# Mutating a nanobody against a clostridial DUF4325 protein

The target is a DUF4325 domain-containing protein from Clostridium, possibly just one domain of it. The site is a largely helical surface beside the N-terminal strand, mixing aliphatic and charged side chains. The binder is a 118-residue nanobody.

Target sequence: MKEVKVRDLIGSELKNEDAIILKGLIAENLQNKIVLDFEDTKTIPGTFFASLLTDLISTKTREYIASNVVVKNLSNESDFKRVLLGTSMC

Starting nanobody: QVQLQESGGGLVQPGGSLRLSCAASGSIFDELMMGWYRQVPGKERELVATIQLSGSPDFADSARGRFTISRGNAKNTVYLQMNNLKPEDTAVYYCWSIDDKILLRPTWGQGTQVTVSS

Co-folded model of the target and the binder:
């Protein structure tokens, strides 16, 4: 299981292009579980989560990603889960 | 621990090409991911390209179609081929790498100057 402190990787203000780096790390470590630690980051916009997750969802199941990606210290974790689970959860 | 050495920067005319190299030393693992940022003085750093250990590349929109990124045989060296260079590509280019450890943290190089002057 790997852990990344998001602030150390891409800083406290997350831009959409910075999602490319984090997306790549998730893809490389998905089979071993990865922890994303958002300590000391600013509020994360939903567009960042979309940039992060859309390609992963297209190549893996939502359940596989949910089982292998853990977030911590994220103030808006509900937004992360909404993007990951999708609007089709009706 | 891990040390990054960039090379290949310089002065080039618009439309020209340069190839940047970055070698990681001191690592006991192949580098999980490597890539390039660039910075114009007075502006924020801008992502240029990434390459995974598998060799899968990704690019910022400003570089897509003009730049390619590849890894050396040892997987701890990365090359950035920059083609059709424009004056707006002028910046200090920083290599970075992420070692394959339990705690994933980036290492940054010292930077190499690329100048595209008409």
């Amino acid at each position: 299981m790997k852990e990344v402190k998001v602030r150390d990787l891409i800083g406290s203000e997350l831009k959409n292009e910075d999602a490319i780096i984090l997306k790549g790390l998730i893809a490389e470590n998905l089979q071993n579980k990865i922890v994303l630690d958002f300590e000391d980051t600013k509020t994360i916009p939903g567009t960042f989560f979309a940039s992060l997750l859309t390609d992963l969802i297209s190549t893996k199941t939502r359940e596989y990603i949910a089982s292998n990606v853990v977030v911590k210290n994220l103030s808006n974790e509900s937004d992360f889960k909404r993007v990951l689970l999708g609007t089709s959860m009706c | 621990q891990v040390q990054l050495q960039e090379s290949g920067g310089g002065l080039v005319q618009p439309g020209g090409s340069l190839r940047l190299s970055c070698a990681a030393s001191g690592s006991i693992f192949d580098e999980l991911m490597m890539g390039w940022y660039r910075q114009v003085p007075g502006k924020e750093r801008e992502l240029v390209a990434t390459i995974q250990l598998s060799g899968s590349p990704d690019f910022a929109d400003s570089a897509r179609g003009r730049f390619t990124i590849s890894r050396g045989n040892a997987k701890n060296t990365v090359y950035l081929q920059m083609n059709n260079l424009k004056p707006e590509d002028t910046a200090v280019y920083y290599c970075w790498s992420i070692d394959d450890k339990i705690l994933l943290r980036p290492t940054w190089g010292q930077g190499t100057q690329v100048t595209v002057s008409s």

All structures and binding effects here come from computation, and none has been measured. Numbering is sequential along each chain rather than by an antibody scheme. Mutations are always in the nanobody, and each candidate is compared with its parent, the best design so far.

## Candidate 1: Phe32, Val50, Asn100 and Tyr102

We begin with phenylalanine in place of Leu32, valine in place of Thr50, asparagine in place of Asp100 and tyrosine in place of Ile102. Leu32 packs against target Leu25 and Glu28, and Thr50 grazes Ile20 and Ile21. Asp100 forms a salt bridge with target Lys2, while Ile102 pairs with the backbone of Glu3.

The change is predicted to be roughly neutral for binding, so the parent stays. Asn100 hydrogen-bonds to target Lys2 and Asn29, Val50 grazes Ile20, and neither aromatic finds a steady partner. Nanobody Leu103 and Leu104 also lose contacts with the target's strand. The new hydrogen bonds may offset those losses.

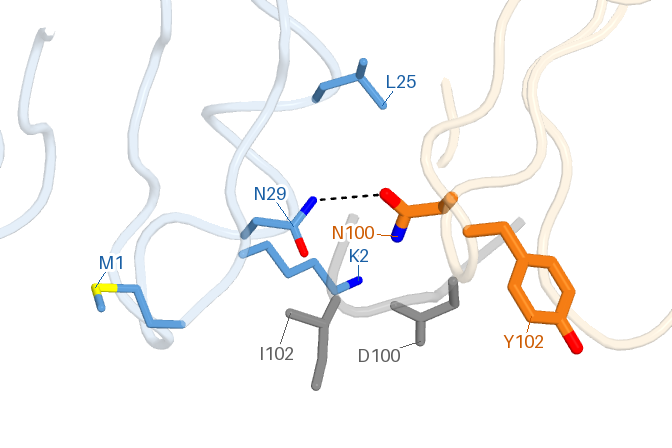
Asn100 and Tyr102 near target Met1, Lys2, Leu25 and Asn29, with old side chains gray, new ones orange and target residues blue. Each close-up shows one of several predicted models, with close polar atoms joined by dashes; only those that persist from model to model count as bonds in the text.

## Candidate 2: Ser58

Here we have serine in place of Asp58, a CDR2 residue that rests on target Ile20 and forms a salt bridge with Lys23.

The candidate is predicted to bind more loosely than the parent. It has no reliable pose to inspect, but a short, neutral serine cannot replace the charge pairing, which is the likely cost.

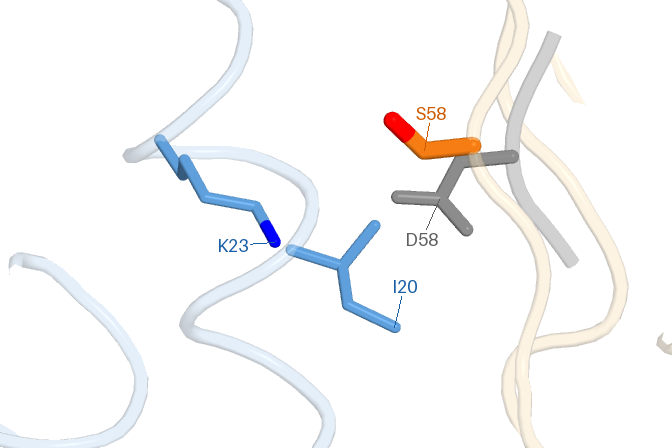
Serine in place of Asp58, with target Ile20 and Lys23.

## Candidate 3: Asn101 and Ser104

CDR3 receives asparagine in place of Lys101 and serine in place of Leu104. Lys101 only brushes target Lys2, whereas Leu104 packs against Lys2 and Val4 and makes a backbone hydrogen bond with Glu3.

The prediction is a possible loss of affinity, with the binding geometry uncertain. Leu104 has more contacts to lose, though this pair cannot separate the two effects.

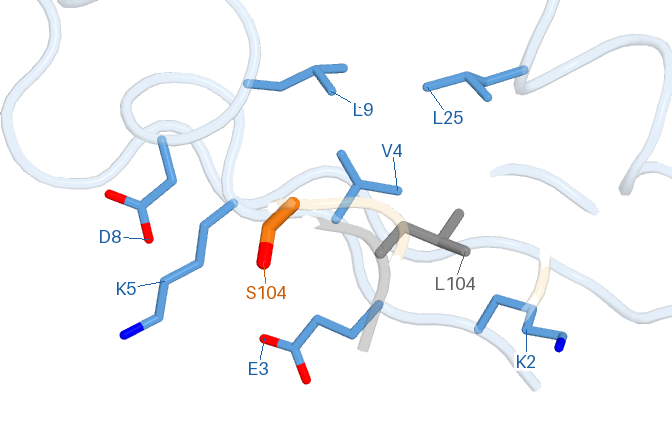
Serine in place of Leu104, with target Lys2 through Lys5, Asp8, Leu9 and Leu25.

## Candidate 4: Asp33 and Leu98

Next come aspartate in place of Met33 and leucine in place of Ile98. Met33, in CDR1, lies over target Ile21, Gly24 and Leu25; Ile98, in CDR3, meets Leu9 and Leu25.

Predicted binding is greatly weakened relative to the parent, and no convincing pose emerges. Burying a carboxylate against this nonpolar patch would be costly, although the altered branching at 98 may contribute too.

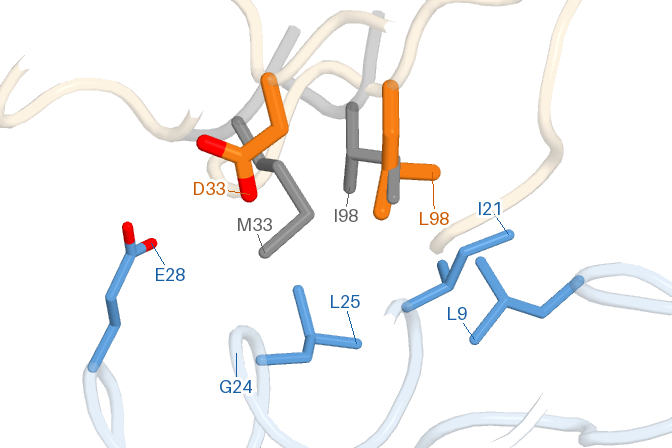
Asp33 and Leu98 with target Leu9, Ile21, Gly24, Leu25 and Glu28.

## Candidate 5: Met53, Phe100, Val103 and Phe104

This candidate has methionine in place of Leu53, phenylalanine in place of both Asp100 and Leu104, and valine in place of Leu103. Leu53 skims target Glu28, Leu103 rests on Glu3, and Asp100 and Leu104 hold Lys2 and its strand.

The mutations are predicted to destabilize the complex, which cannot be placed with confidence. Two rings may crowd the strand while removing a salt bridge, but no one mutation can be blamed.

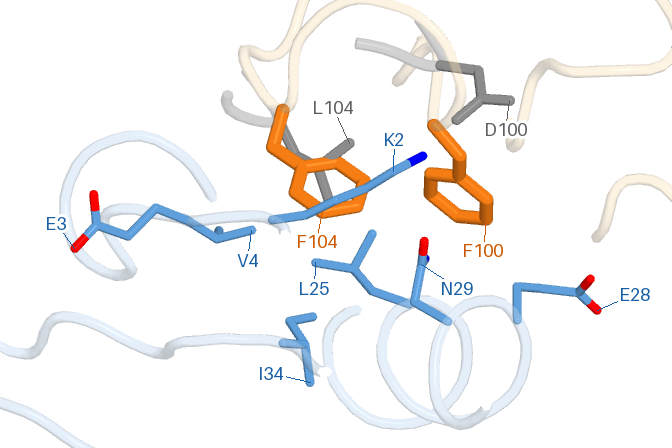
Phe100 and Phe104 near target Lys2, Glu3, Val4, Leu25 and Asn29.

## Candidate 6: Thr57, Asn101, Asn102 and Gly106

We now have threonine in place of Pro57, asparagine in place of both Lys101 and Ile102, and glycine in place of Pro106. Pro57 has no steady partner, Lys101 and Ile102 lie along the target's strand, and Pro106 packs against target Asp8 and Leu9.

The change is expected to hurt binding, and the pose is unresolved. Glycine offers no side chain to cover Leu9, and losing two prolines may loosen the loops.

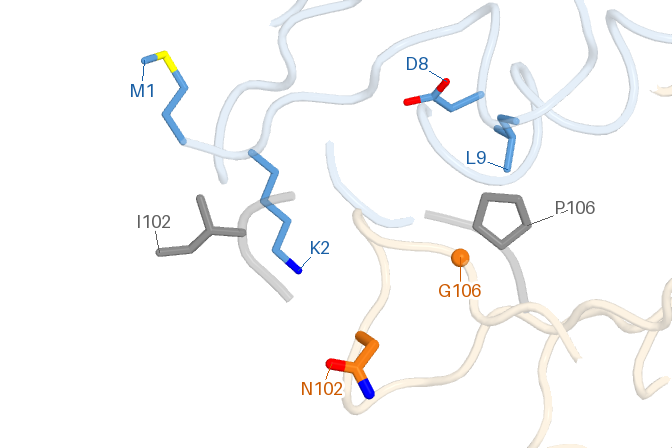
Asn102 and Gly106 with target Met1, Lys2, Asp8 and Leu9.

## Candidate 7: Gln103 and Asp104

The mutations are glutamine in place of Leu103 and aspartate in place of Leu104. Together these leucines cover target Lys2, Glu3 and Val4.

The modelled complex is probably looser than the parent's, with no dependable geometry. Two polar replacements plausibly give up nonpolar packing without finding compensating partners.

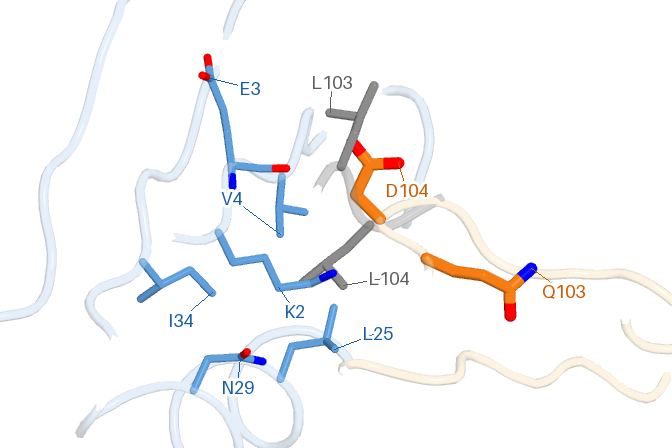
Gln103 and Asp104 near target Lys2, Glu3, Val4 and Leu25.

## Candidate 8: Ser104

Serine in place of Leu104 now appears alone, at the residue that packs against target Lys2 and Val4.

Again the computation points to a loss of affinity and gives no trustworthy pose. Serine is thus unfavorable in this parent even without Asn101, perhaps because the leucine's packing goes unreplaced.

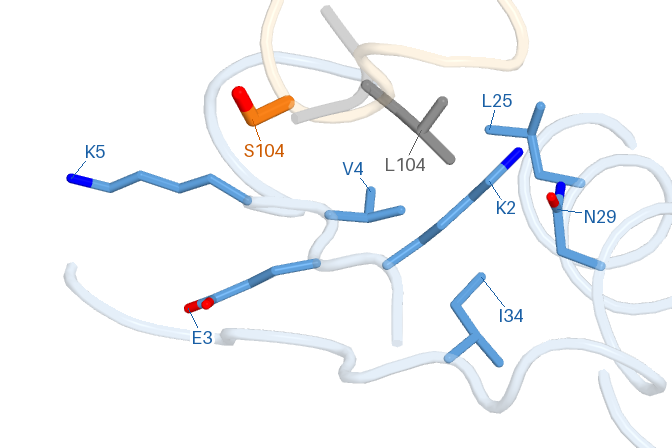
Serine in place of Leu104, with target Lys2 through Lys5, Leu25, Asn29 and Ile34.

## Candidate 9: Asp104

Aspartate in place of Leu104 tests a charge at the same contact with target Lys2, Glu3 and Val4.

Predicted binding is weaker than the parent's, and the placement is uncertain. Although target Lys2 is nearby, any attraction apparently fails to repay the lost packing and the cost of desolvating a carboxylate.

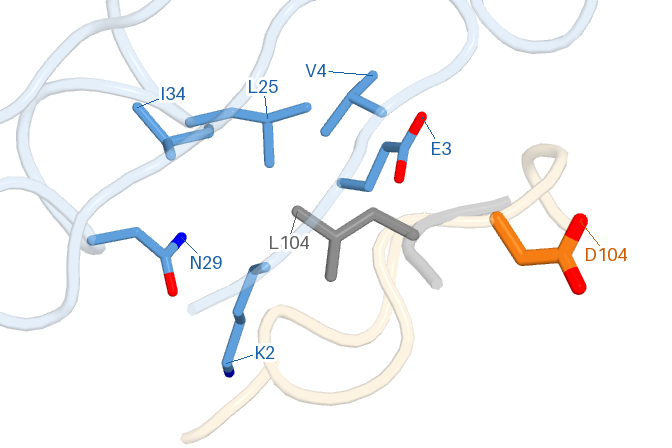
Aspartate in place of Leu104, near target Lys2, Glu3, Val4 and Leu25.

## Candidate 10: Tyr53 and Asn54

CDR2 receives tyrosine in place of Leu53 and asparagine in place of Ser54. Both original residues just reach target Glu28.

The pair is computed to destabilize the complex, leaving no clear pose. Such faint starting contacts do not explain the result.

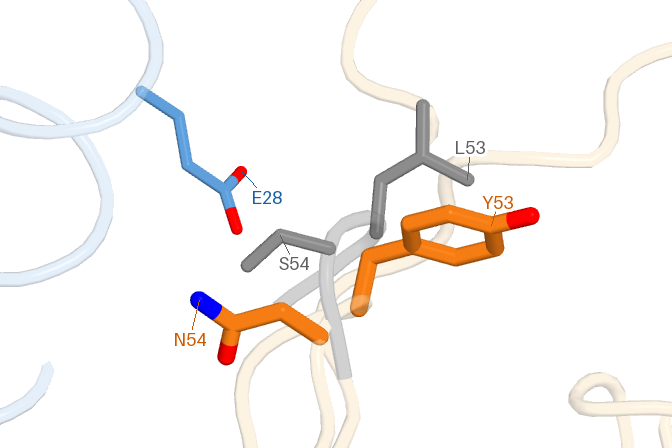
Tyr53 and Asn54 with target Glu28.

## Candidate 11: Arg34 and Leu106

This pair is arginine in place of Met34 and leucine in place of Pro106. Met34 makes no steady target contact, while Pro106 sits against target Asp8 and Leu9.

The change is predicted to help binding, and both mutations pass into the new parent. Leu106 packs on target Leu9, and Arg34 has no steady partner. Nanobody Asp61 gains packing and a hydrogen bond with target Glu17. Meanwhile nanobody Met33, Tyr37 and Arg45 lose contacts with target Leu25, Asp18 and Lys15, respectively. The binder may have settled differently, and neither mutation can take sole credit.

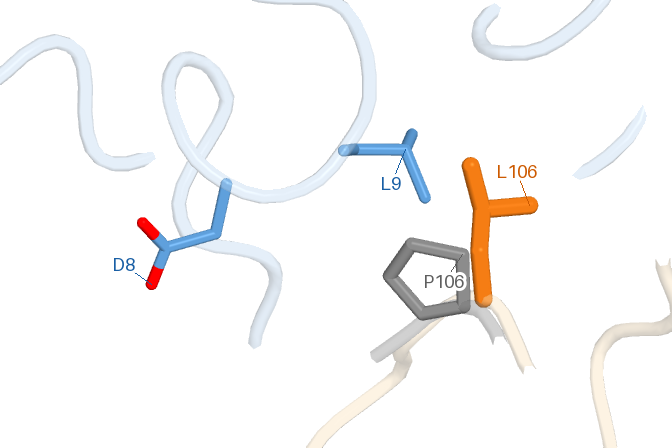
Leucine in place of Pro106, with target Asp8 and Leu9.

## Candidate 12: Asn32, Tyr33, Val50 and Tyr101

Here we have asparagine in place of Leu32, tyrosine in place of both Met33 and Lys101, and valine in place of Thr50. Leu32 now rests on target Glu28, and Met33 on Ile21 and Gly24. Thr50 grazes target Ile20 and Ile21, and Lys101 grazes Lys2.

Binding is predicted to be far looser, without a credible pose. A rigid ring may not fit where methionine lies close over the target's glycine, though the other mutations cloud that inference.

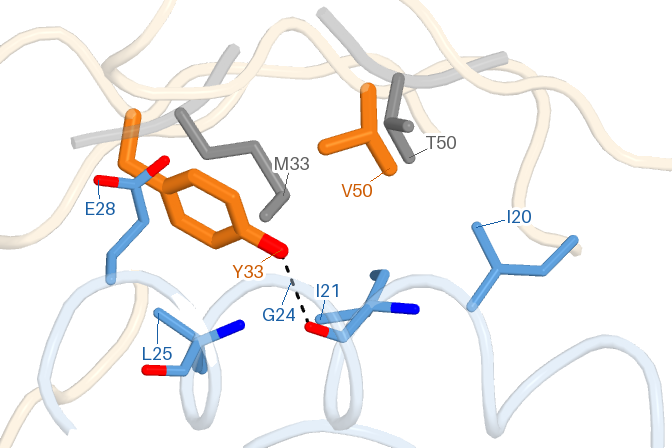
Tyr33 and Val50 with target Ile20, Ile21, Gly24, Leu25 and Glu28.

## Candidate 13: Tyr100

The single mutation is tyrosine in place of Asp100, the salt-bridge partner of target Lys2.

A loss of affinity is predicted, and the geometry is unsettled. Since asparagine was tolerated in a combination, while both aromatic candidates fall behind, compact size and hydrogen bonding may matter more here than charge.

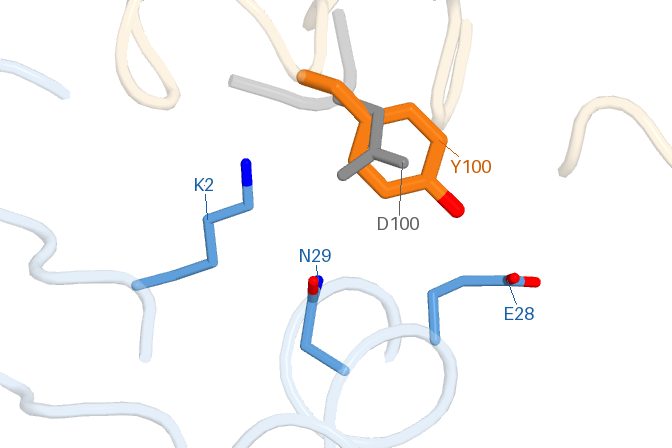
Tyrosine in place of Asp100, with target Lys2, Glu28 and Asn29.

## Candidate 14: Met106

Now we have methionine in place of Leu106, which packs against target Leu9.

Predicted binding improves, and Met106 is carried forward. It keeps target Leu9 and also reaches Ile21. The hydrogen bonds from nanobody Tyr37 to target Asp18 and from Arg45 to Lys15 return, and nanobody Ile98 picks up Leu9. A flexible, unbranched chain probably fills this hydrophobic space while letting its neighbors seat well.

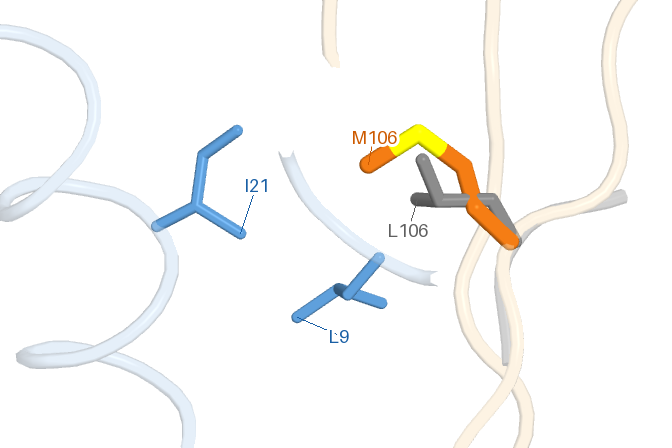
Methionine in place of Leu106, with target Leu9 and Ile21.

## Candidate 15: Tyr52, Phe96, Phe98 and Ile106

This candidate carries tyrosine in place of Gln52, phenylalanine in place of both Trp96 and Ile98, and isoleucine in place of Met106. Gln52 packs against and hydrogen-bonds to target Glu28. The other three cover target Leu9, Ile21 and Leu25 between them.

The set is predicted to destabilize the complex severely, and no firm pose results. The three core replacements remain hydrophobic, suggesting that shape matters, although the change at 52 could share the blame.

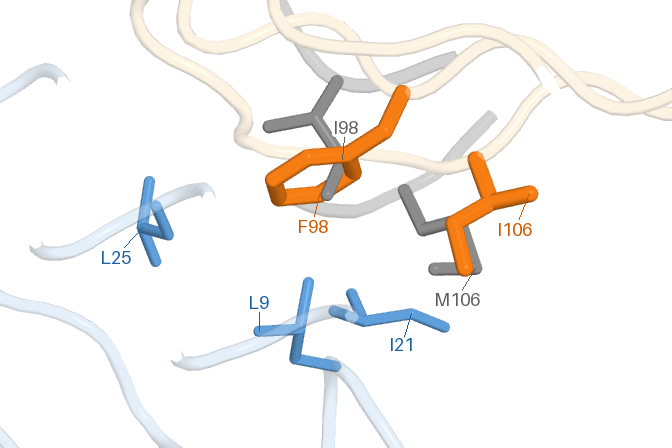
Phe98 and Ile106 with target Leu9, Ile21 and Leu25.

## Candidate 16: Ile31, Val32, Lys53 and Ser104

The mutations are isoleucine in place of Glu31, valine in place of Leu32, lysine in place of Leu53 and serine in place of Leu104. In this parent, Glu31 and Leu53 lack steady partners, and Leu32 skims target Leu25, Glu28 and Asn29. Leu104 still packs on target Lys2 and Val4 and pairs with the Glu3 backbone.

The change is predicted to help binding, and all four are kept. Ser104 now rests against target Lys5 and hydrogen-bonds to its backbone, while nanobody Ile102 loses its bond to Glu3. Val32 packs on target Glu28, Lys53 grazes it, and Ile31 has no steady contact. Nanobody Thr50, Gln52 and Ser54 gain contacts with target Ile20, Gly24 and Glu28, respectively.

Ser104 alone was unfavorable in the starting design, so its effect may depend on the other mutations letting CDR3 shift along the strand. Removing an acid and adding a lysine may also suit the region around target Glu28. None of these contributions is isolated.

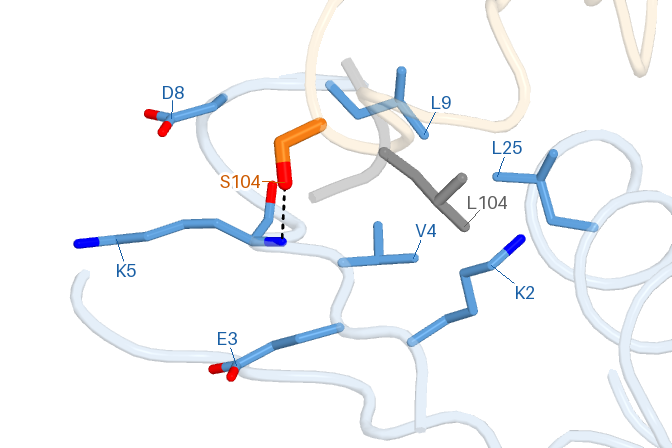
Serine in place of Leu104, with target Lys2 through Lys5, Asp8, Leu9 and Leu25.

## The resulting nanobody

Candidate 16 is the best overall, carrying Ile31, Val32, Arg34, Lys53, Ser104 and Met106. It is predicted to bind far better than the starting design, with moderate confidence in the modelled interface.

Final nanobody: QVQLQESGGGLVQPGGSLRLSCAASGSIFDIVMRGWYRQVPGKERELVATIQKSGSPDFADSARGRFTISRGNAKNTVYLQMNNLKPEDTAVYYCWSIDDKILSRMTWGQGTQVTVSS

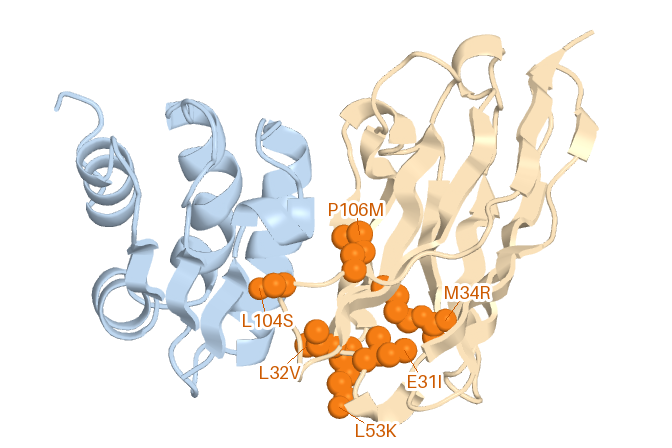
The whole final complex, with the target pale blue, the nanobody pale orange and side chains that differ from the start as orange spheres.

## What this target wants

The predictions favor close-fitting nonpolar cover over target Leu9, Ile20, Ile21, Gly24 and Leu25. Nanobody Met33, Leu47, Trp96, Ile98 and Met106 supply it, and methionine over leucine at 106 is the only gain traced to one mutation.

Around that core they favor matched polar partners: nanobody Asp58 for target Lys23, and a compact hydrogen-bonding residue at 100 for Lys2. The final model also pairs nanobody Tyr37 with target Asp18, Glu44 and Arg45 with Lys15, and Gln52 and Ser54 with Glu28. Position 104 depends on context, with leucine preferred in the starting design and serine accommodated in the final one.

The predictions argue against serine at 58, aromatics at 100 and aspartate at 104. They also discourage charge or rings at 33 and reshaping several core residues at once, though that evidence comes only from combined mutations.